# Nanobody design against a NusB-family helical surface

## The starting interface

The starting design was a 113-residue nanobody modelled against a NusB/RsmB/TIM44 domain-containing protein from Ureaplasma diversum. All structures and binding outcomes here were predicted by computation, and none was measured in an assay.

Target sequence: MRTQWQKRVKLFQFSYAFLQNKNDPLKMVENALLHFDFSDEWLKAAEFVIAECDQIINLIKPFLNTNWSWERLSLVDRSLLIAAYAESIIIKTPKDVLIDQTIITAKNFGDAISFQYINAILDRLIK

Starting nanobody: QVQLQESGGGLVQPGGSLRLSCAASGTPFSGNFAGWYRQAPGKERELVASIYSTGSTIYAESVEGRFTISRDNVKNTLYLQMNSLKPEDTAMYYCRDALTNSWGQGTQVTVSS

Folding the sequences together gives this model.
């Protein structure tokens, strides 16, 4: 039995892998099914990332301040934002829980941008 | 590569129904990651409904329960059944194939008394 936290981390890791392989979306569907072992609504969230990644990026960009561009964000930071948005739409995790849990994931995966900045972006991006 | 053509739009009264169709020409329409989007005047384009490779469907909250996305793999055609239409549904509706990031030219839906 997997916890919601484990499923959330897996969606983040999938989003990271997807951003490295954007030119082969069919391979990433196969990875979601066979290697990441998503099921139920979390598989749907992974498919949402594949299908809507560019649209999600365009929703995030207006909330970046003048010192940051999408291209300056690390792959970790990009993946955290994309996965959080997909979870908010598909899994419908409440906003406050989603933001808090995304910060926890960020702390576990190294040098993200300021946690305060991630919080600010997600607060504007999510409902 | 794939060329998408929407049809089935028009003028309808509130509470009415329309069925949109999206057919491919050129290369085959995959249909595996396809969706309907809409854009009202002065607003940004928004996702209305999507259907994914596993058959999973996603609907915008504003249309859930009223709209149904489906596909016909034999005819390579994507459909959007729109019931209980409201003035807020007035928009240009676009079909998209997410695998090729291909868009149709759109079909206008106008809901007005």
């Amino acid at each position: 039995m997997r916890t919601q936290w484990q499923k959330r981390v897996k969606l983040f890791q999938f989003s990271y892998a997807f951003l490295q392989n954007k030119n082969d979306p069919l391979k990433m569907v196969e990875n979601a099914l066979l290697h990441f072992d998503f099921s139920d609504e979390w598989l749907k969230a992974a498919e949402f990332v594949i299908a809507e990644c560019d649209q999600i990026i365009n929703l995030i960009k207006p909330f970046l301040n003048t010192n940051w561009s999408w291209e300056r964000l690390s792959l970790v930071d990009r993946s955290l934002l994309i996965a959080a948005y997909a979870e908010s739409i598909i899994i419908k995790t409440p906003k406050d829980v989603l933001i808090d849990q995304t910060i926890i994931t960020a702390k576990n995966f190294g040098d993200a941008i300021s946690f305060q900045y991630i919080n600010a972006i997600l607060d504007r991006l999510i409902k | 590569q794939v060329q998408l053509q929407e049809s089935g739009g028009g003028l309808v009264q509130p509470g009415g129904s329309l069925r949109l169709s999206c057919a491919a020409s050129g290369t085959p329409f995959s249909g595996n990651f396809a969706g309907w989007y809409r854009q009202a005047p002065g607003k940004e384009r928004e996702l209305v409904a999507s259907i994914y490779s596993t058959g999973s469907t996603i609907y915008a909250e504003s249309v859930e329960g009223r709209f149904t996305i489906s596909r016909d793999n034999v005819k390579n055609t994507l459909y959007l059944q729109m019931n209980s239409l409201k003035p807020e549904d007035t928009a240009m509706y676009y079909c998209r194939d997410a695998l090729t990031n291909s868009w149709g030219q759109g079909t206008q839906v106008t809901v007005s008394s």

Residues are numbered sequentially along each chain, not by an antibody scheme.

The nanobody sat across a helical face of the target. In CDR1, Phe33 lay against target Val29, Glu47, Ile50 and Ala51. In CDR2, Tyr52 covered target Glu47, Phe48 and Ala51, while Ser53 and Thr54 hydrogen-bonded to that glutamate. Binder Ser56, Thr57 and Ile58 gathered around target Lys44, with Ile58 also reaching target Ile90.

Target Glu52 took a hydrogen bond from framework Tyr37 and formed a salt bridge with CDR3 Arg96. Further along CDR3, Ala98 rested on target Ala51, and Leu99 on target Pro25 and Leu26. Each candidate was built on the incumbent, the best design so far, and compared with it.

## The CDR2 and CDR3 contacts

Ser56Gly/Leu99Ile ranked far lower than the starting design. Binder Ser56 had leaned on target Lys44, and Leu99 on target Pro25 and Leu26, but the candidate could not be placed with confidence. Glycine removes a side chain and loosens the backbone, while isoleucine moves a branch closer to it. The pairing left their effects unresolved.

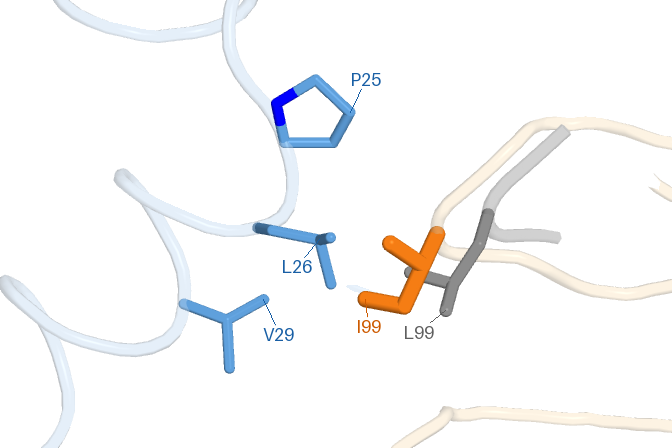
Leu99Ile near target Pro25, Leu26 and Val29, with the old side chain gray, the new one orange and target residues blue. These views use one predicted model apiece and draw its polar contacts as dashes; the description keeps to bonds found in a majority of the models.

With Ser53Phe/Ala98Trp, the modelled interaction became much weaker, and no reliable pose emerged. Phenylalanine could not supply the serine's hydrogen bond to target Glu47, and tryptophan put a large ring where a methyl group had met target Ala51. Crowding at either site was a plausible cause.

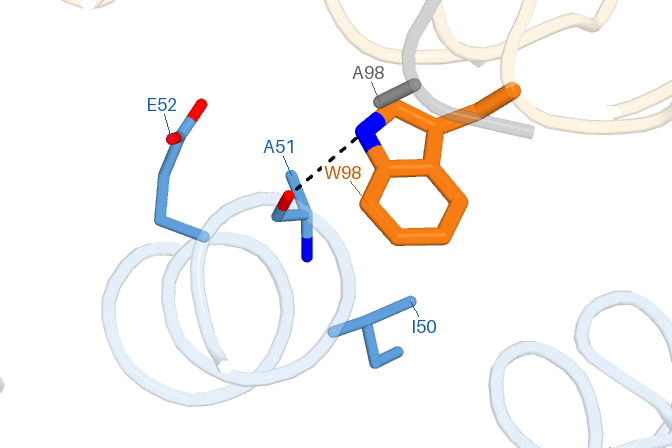
Ala98Trp beside target Ile50, Ala51 and Glu52.

Ile58Tyr/Leu99Pro also underperformed badly in silico. Both original side chains had made nonpolar contacts, Ile58 with target Lys44 and Ile90, and Leu99 with target Pro25 and Leu26. Tyrosine may have been too bulky, or proline may have distorted CDR3, but the uncertain pose could not show which.

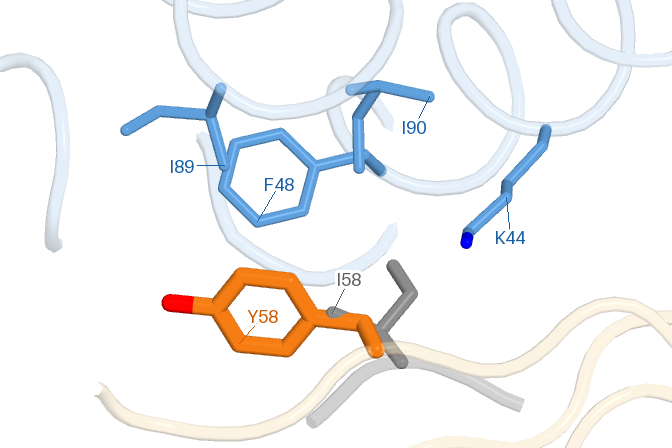
Ile58Tyr with target Lys44, Phe48, Ile89 and Ile90.

## Around target Leu26, Glu47 and Glu52

Gly31Tyr/Ser53Ala was predicted to bind better and became the incumbent. Binder Gly31 had made no steady contact, whereas the tyrosine reached target Leu26. Ala53 gave up the serine's hydrogen bond and only grazed target Glu47, but binder Thr54 gained a backbone hydrogen bond to that residue. The added aromatic packing may have helped, though neither mutation was tested alone.

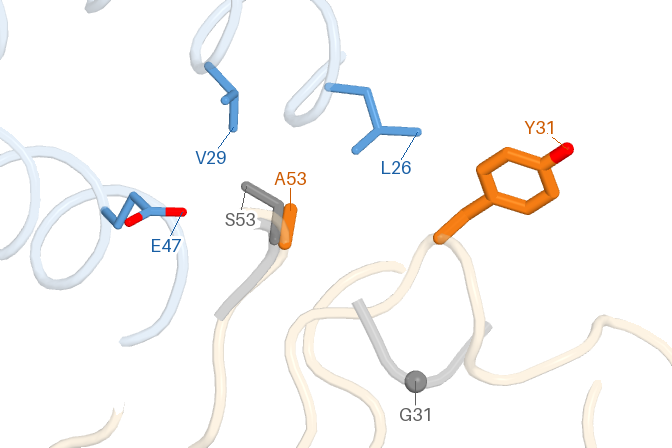
Gly31Tyr and Ser53Ala with target Leu26, Val29 and Glu47.

Predicted binding was far weaker for Ile58Lys/Arg96Glu, which had no dependable pose. Binder Arg96 had paired with target Glu52 and hydrogen-bonded to the backbone of target Ala51. Glutamate would replace that attraction with repulsion. Lysine at binder position 58 would meanwhile bring a positive charge near target Lys44 and the hydrophobic Phe48 and Ile90, so either mutation could have done the damage.

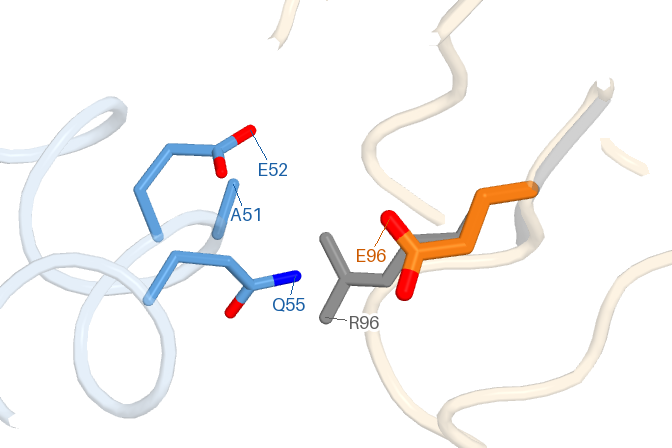
Arg96Glu laid onto the earlier design's pose, near target Ala51, Glu52 and Gln55.

Phe33Met/Leu99Ile ranked higher, and both mutations were carried forward. Binder Met33 kept the contacts with target Glu47 and Ile50 but gave up those with Val29 and Ala51. Binder Ile99 met target Pro25 and Leu26 just as leucine had. The contacts alone did not explain the gain, although flexible methionine may have fitted more easily than a rigid ring. Since Ile99 was tolerated here, suspicion for the earlier Ser56Gly/Leu99Ile result shifted toward the glycine.

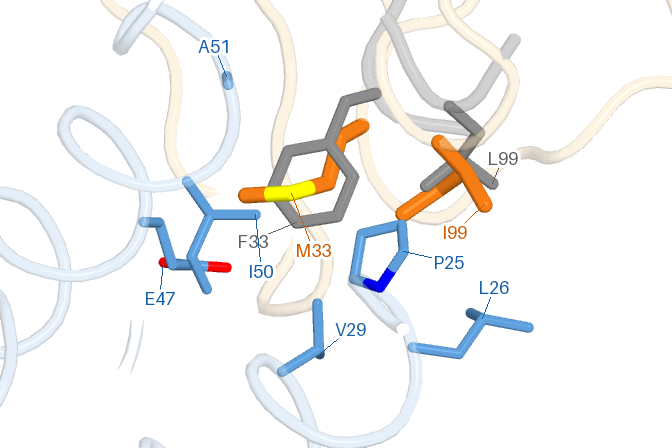
Phe33Met and Leu99Ile with target Pro25, Leu26, Val29, Glu47, Ile50 and Ala51.

Thr54Val/Ser56Asp was predicted to bind much worse, and its placement was uncertain. Binder Thr54 had touched target Leu43 and held target Glu47 through both side-chain and backbone hydrogen bonds. Valine has a similar shape but lacks the hydroxyl. Aspartate at binder position 56 might have attracted target Lys44, but it also added negative charge in the neighborhood of target Glu47.

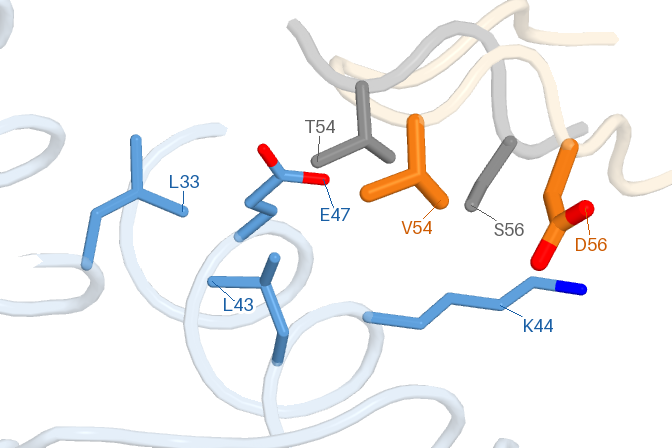
Thr54Val and Ser56Asp with target Leu33, Leu43, Lys44 and Glu47.

## CDR1 and the neighboring tyrosine in CDR2

Phe29Ser/Ala34Thr outperformed the incumbent in silico and replaced it. Neither original residue had made steady contact with the target. Afterward, binder Ser29 only brushed target Leu26, and Thr34 still made no lasting contact. Binder Tyr31, however, gained target Glu30 and now lay across Leu26, Val29, Glu30 and Leu33. This suggested an indirect benefit from the way CDR1 presented its tyrosine.

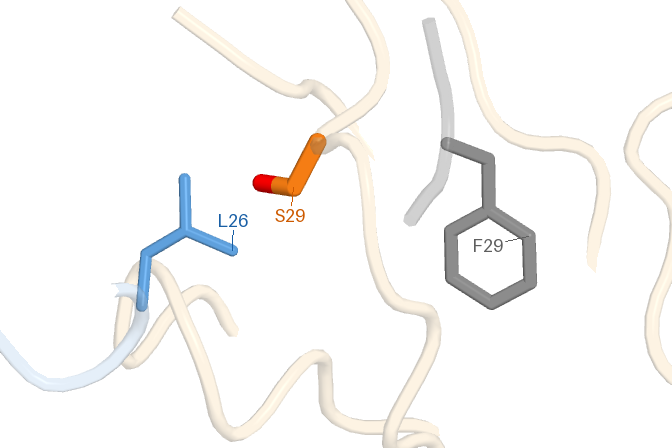
Phe29Ser near target Leu26, with the old binder laid onto the new pose.

Tyr31Lys/Ala98Thr made the modelled interaction far weaker. Binder Lys31 kept none of the tyrosine's contacts, even though target Glu30 offered an opposite charge. Thr98 still rested on target Ala51, while binder Met33 lost target Ile50. Losing the broad aromatic contact was the likeliest explanation, though the threonine may have contributed.

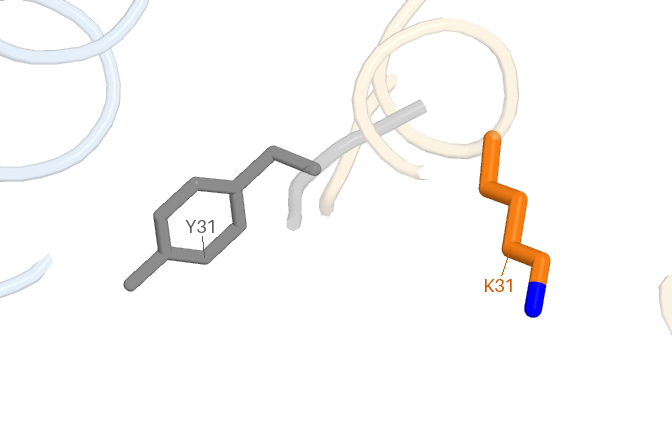
Tyr31Lys with the old binder laid onto the new pose and no target residue close enough to draw.

Tyr52Asn/Thr57Gln ranked far below the incumbent and yielded no trustworthy pose. Binder Tyr52 had spanned target Lys44, Glu47, Phe48 and Ala51, a surface that a short polar asparagine could hardly cover. Binder Thr57 had made a backbone hydrogen bond to target Lys44, which glutamine could keep in principle if the local conformation held.

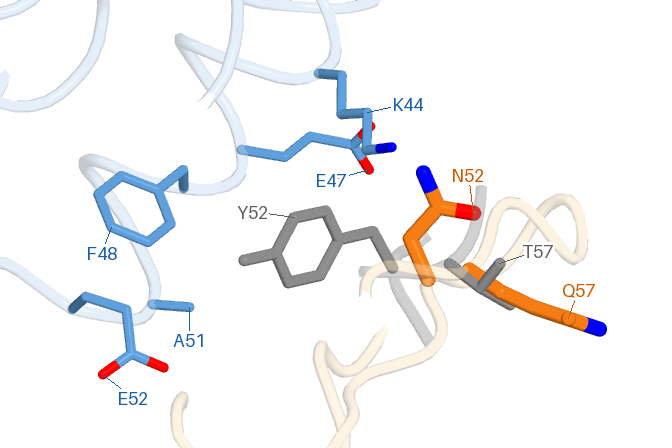
Tyr52Asn and Thr57Gln laid onto the earlier design's pose, with target Lys44, Glu47, Phe48, Ala51 and Glu52.

## The edges of the site

Ile99Leu/Asn101Asp left predicted binding essentially unchanged, and the incumbent stayed. Binder Ile99 had by now been touching only target Leu26, and leucine recovered Pro25 as well. Binder Asn101 had skimmed target Asp54, so aspartate put like charges close together. A small gain and a small penalty may have cancelled, or neither mutation mattered much.

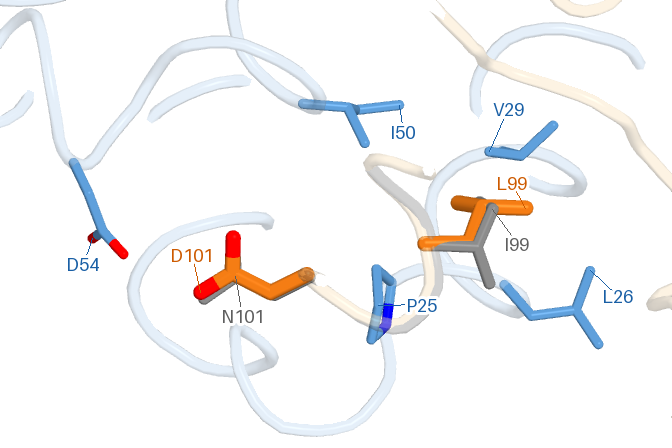
Ile99Leu and Asn101Asp with target Pro25, Leu26, Val29, Ile50 and Asp54.

For Ser29Pro/Ile58Pro, predicted binding was weaker. Binder Pro29 lost the serine's light touch on target Leu26, and Pro58 met target Lys44 in place of the hydrophobic Phe48 and Ile90. Binder Thr57 also lost its backbone hydrogen bond to target Lys44, and Met33 its contact with target Ile50. The prolines probably constrained the backbone in ways that disturbed their neighbors.

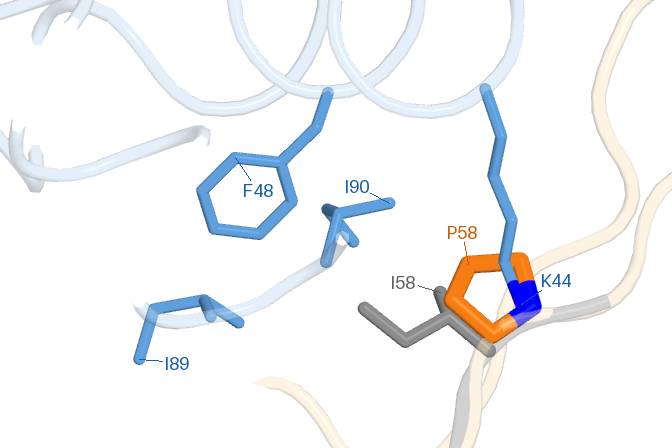
Ile58Pro with target Lys44, Phe48, Ile89 and Ile90.

Tyr31Leu/Met33Phe underperformed by a wide margin in silico. Binder Leu31 made no steady contact, while Phe33 regained target Val29 and Ala51. Elsewhere, binder Asn32 reached target Leu26, Ala53 reached target Val29, and Ser56 hydrogen-bonded to target Glu47. Against that, binder Tyr37, Tyr52 and Ile99 lost their packing on target Glu52, Lys44 and Leu26, respectively. The interface appeared to have shifted, and the new contacts did not seem to make up for the missing tyrosine.

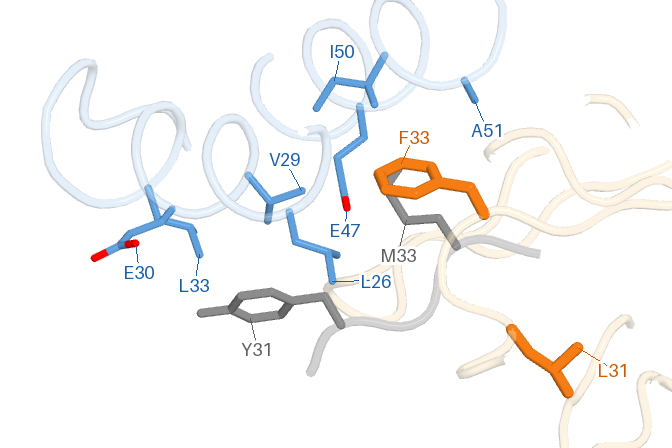
Tyr31Leu and Met33Phe with target Leu26, Val29, Glu30, Leu33, Glu47, Ile50 and Ala51.

## Around target Lys44 and the central helix

Tyr52Ser/Thr57Met was predicted to bind far worse, with no credible placement on the target. Serine, like asparagine before it, removed the ring that had covered target Lys44, Glu47, Phe48 and Ala51. Both candidates also replaced binder Thr57, the backbone partner of target Lys44, so the tyrosine's importance remained an inference.

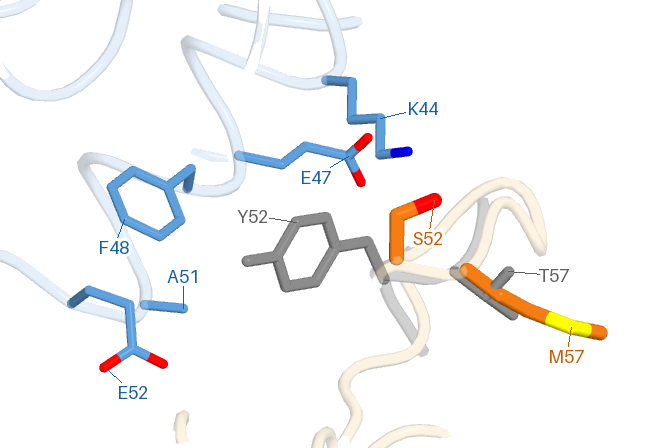
Tyr52Ser and Thr57Met laid onto the earlier design's pose, with target Lys44, Glu47, Phe48, Ala51 and Glu52.

The modelled interaction weakened sharply with Thr57Asn/Asn101Val, and the pose was again uncertain. Binder Thr57 had bonded to target Lys44 through its backbone, and Asn101 had made only marginal contact with target Asp54. Such modest side-chain roles did not account for so large a drop.

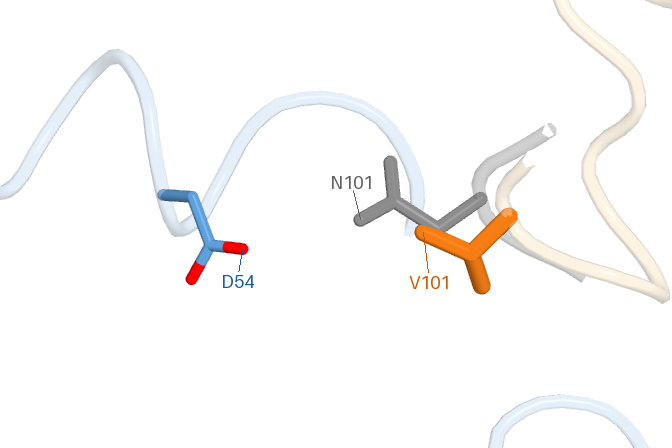
Asn101Val laid onto the earlier design's pose, near target Asp54.

Met33Trp/Thr57Asp ranked much lower. Binder Asp57 preserved the backbone hydrogen bond to target Lys44, showing that it did not require threonine. Trp33 touched target Val29, Glu47, Ile50 and Ala51, but binder Tyr31 lost target Leu33. The large ring may have nudged the tyrosine aside, although a cost from the aspartate could not be excluded.

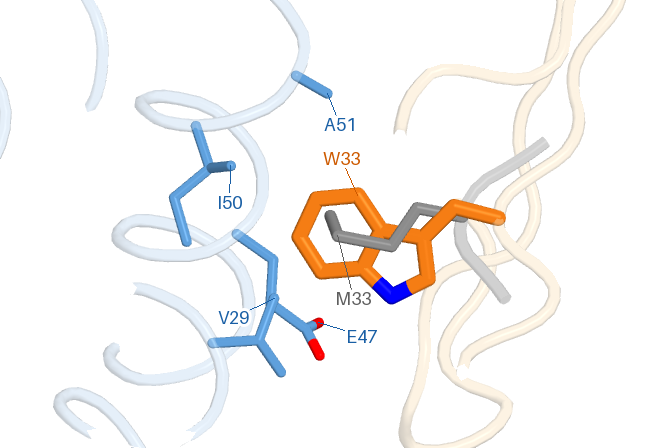
Met33Trp with target Val29, Glu47, Ile50 and Ala51.

## The resulting design

The best design carried Phe29Ser/Gly31Tyr/Phe33Met/Ala34Thr/Ser53Ala/Leu99Ile. It ranked far higher than the starting nanobody, and its interface was predicted with confidence.

Final nanobody: QVQLQESGGGLVQPGGSLRLSCAASGTPSSYNMTGWYRQAPGKERELVASIYATGSTIYAESVEGRFTISRDNVKNTLYLQMNSLKPEDTAMYYCRDAITNSWGQGTQVTVSS

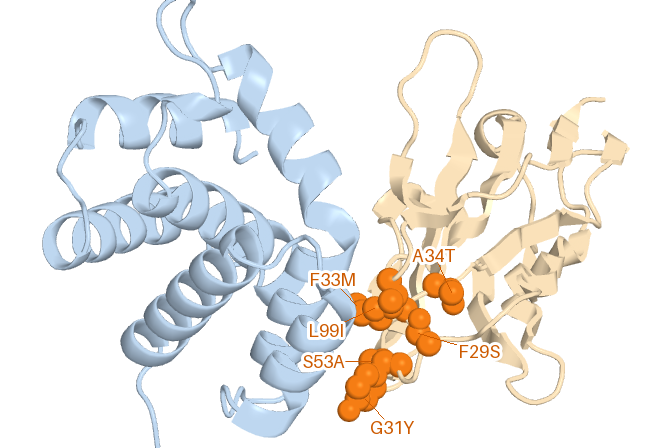
The whole final complex, with the target pale blue, the binder pale orange and side chains that differ from the start as orange spheres.

## What the predictions favor

Because mutations came in pairs, these preferences were inferred rather than isolated. The predictions favored broad aromatic cover from binder Tyr31, over target Leu26, Val29, Glu30 and Leu33, and from binder Tyr52, over target Lys44, Glu47, Phe48 and Ala51. At binder position 33, flexible methionine appeared preferable to a ring, even though rings touched more of the target.

The polar anchors were binder Thr54, supported by the Ala53 backbone, at target Glu47; the Thr57 backbone at target Lys44; and Tyr37 with positively charged Arg96 at target Glu52. Binder Ile58 supplied hydrophobic contact with target Phe48 and Ile90, and either isoleucine or leucine at binder position 99 suited target Leu26. Small side chains were favored at binder positions 53, 56 and 98, with Ser29 and Thr34 perhaps helping to seat CDR1.

The predictions argued against removing either of the CDR tyrosines or the Thr54 hydroxyl, reversing the charge of Arg96, crowding target Ala51, or introducing prolines at the interface. Every candidate that replaced binder Thr57 or Ile58 also ranked lower, so both looked worth keeping.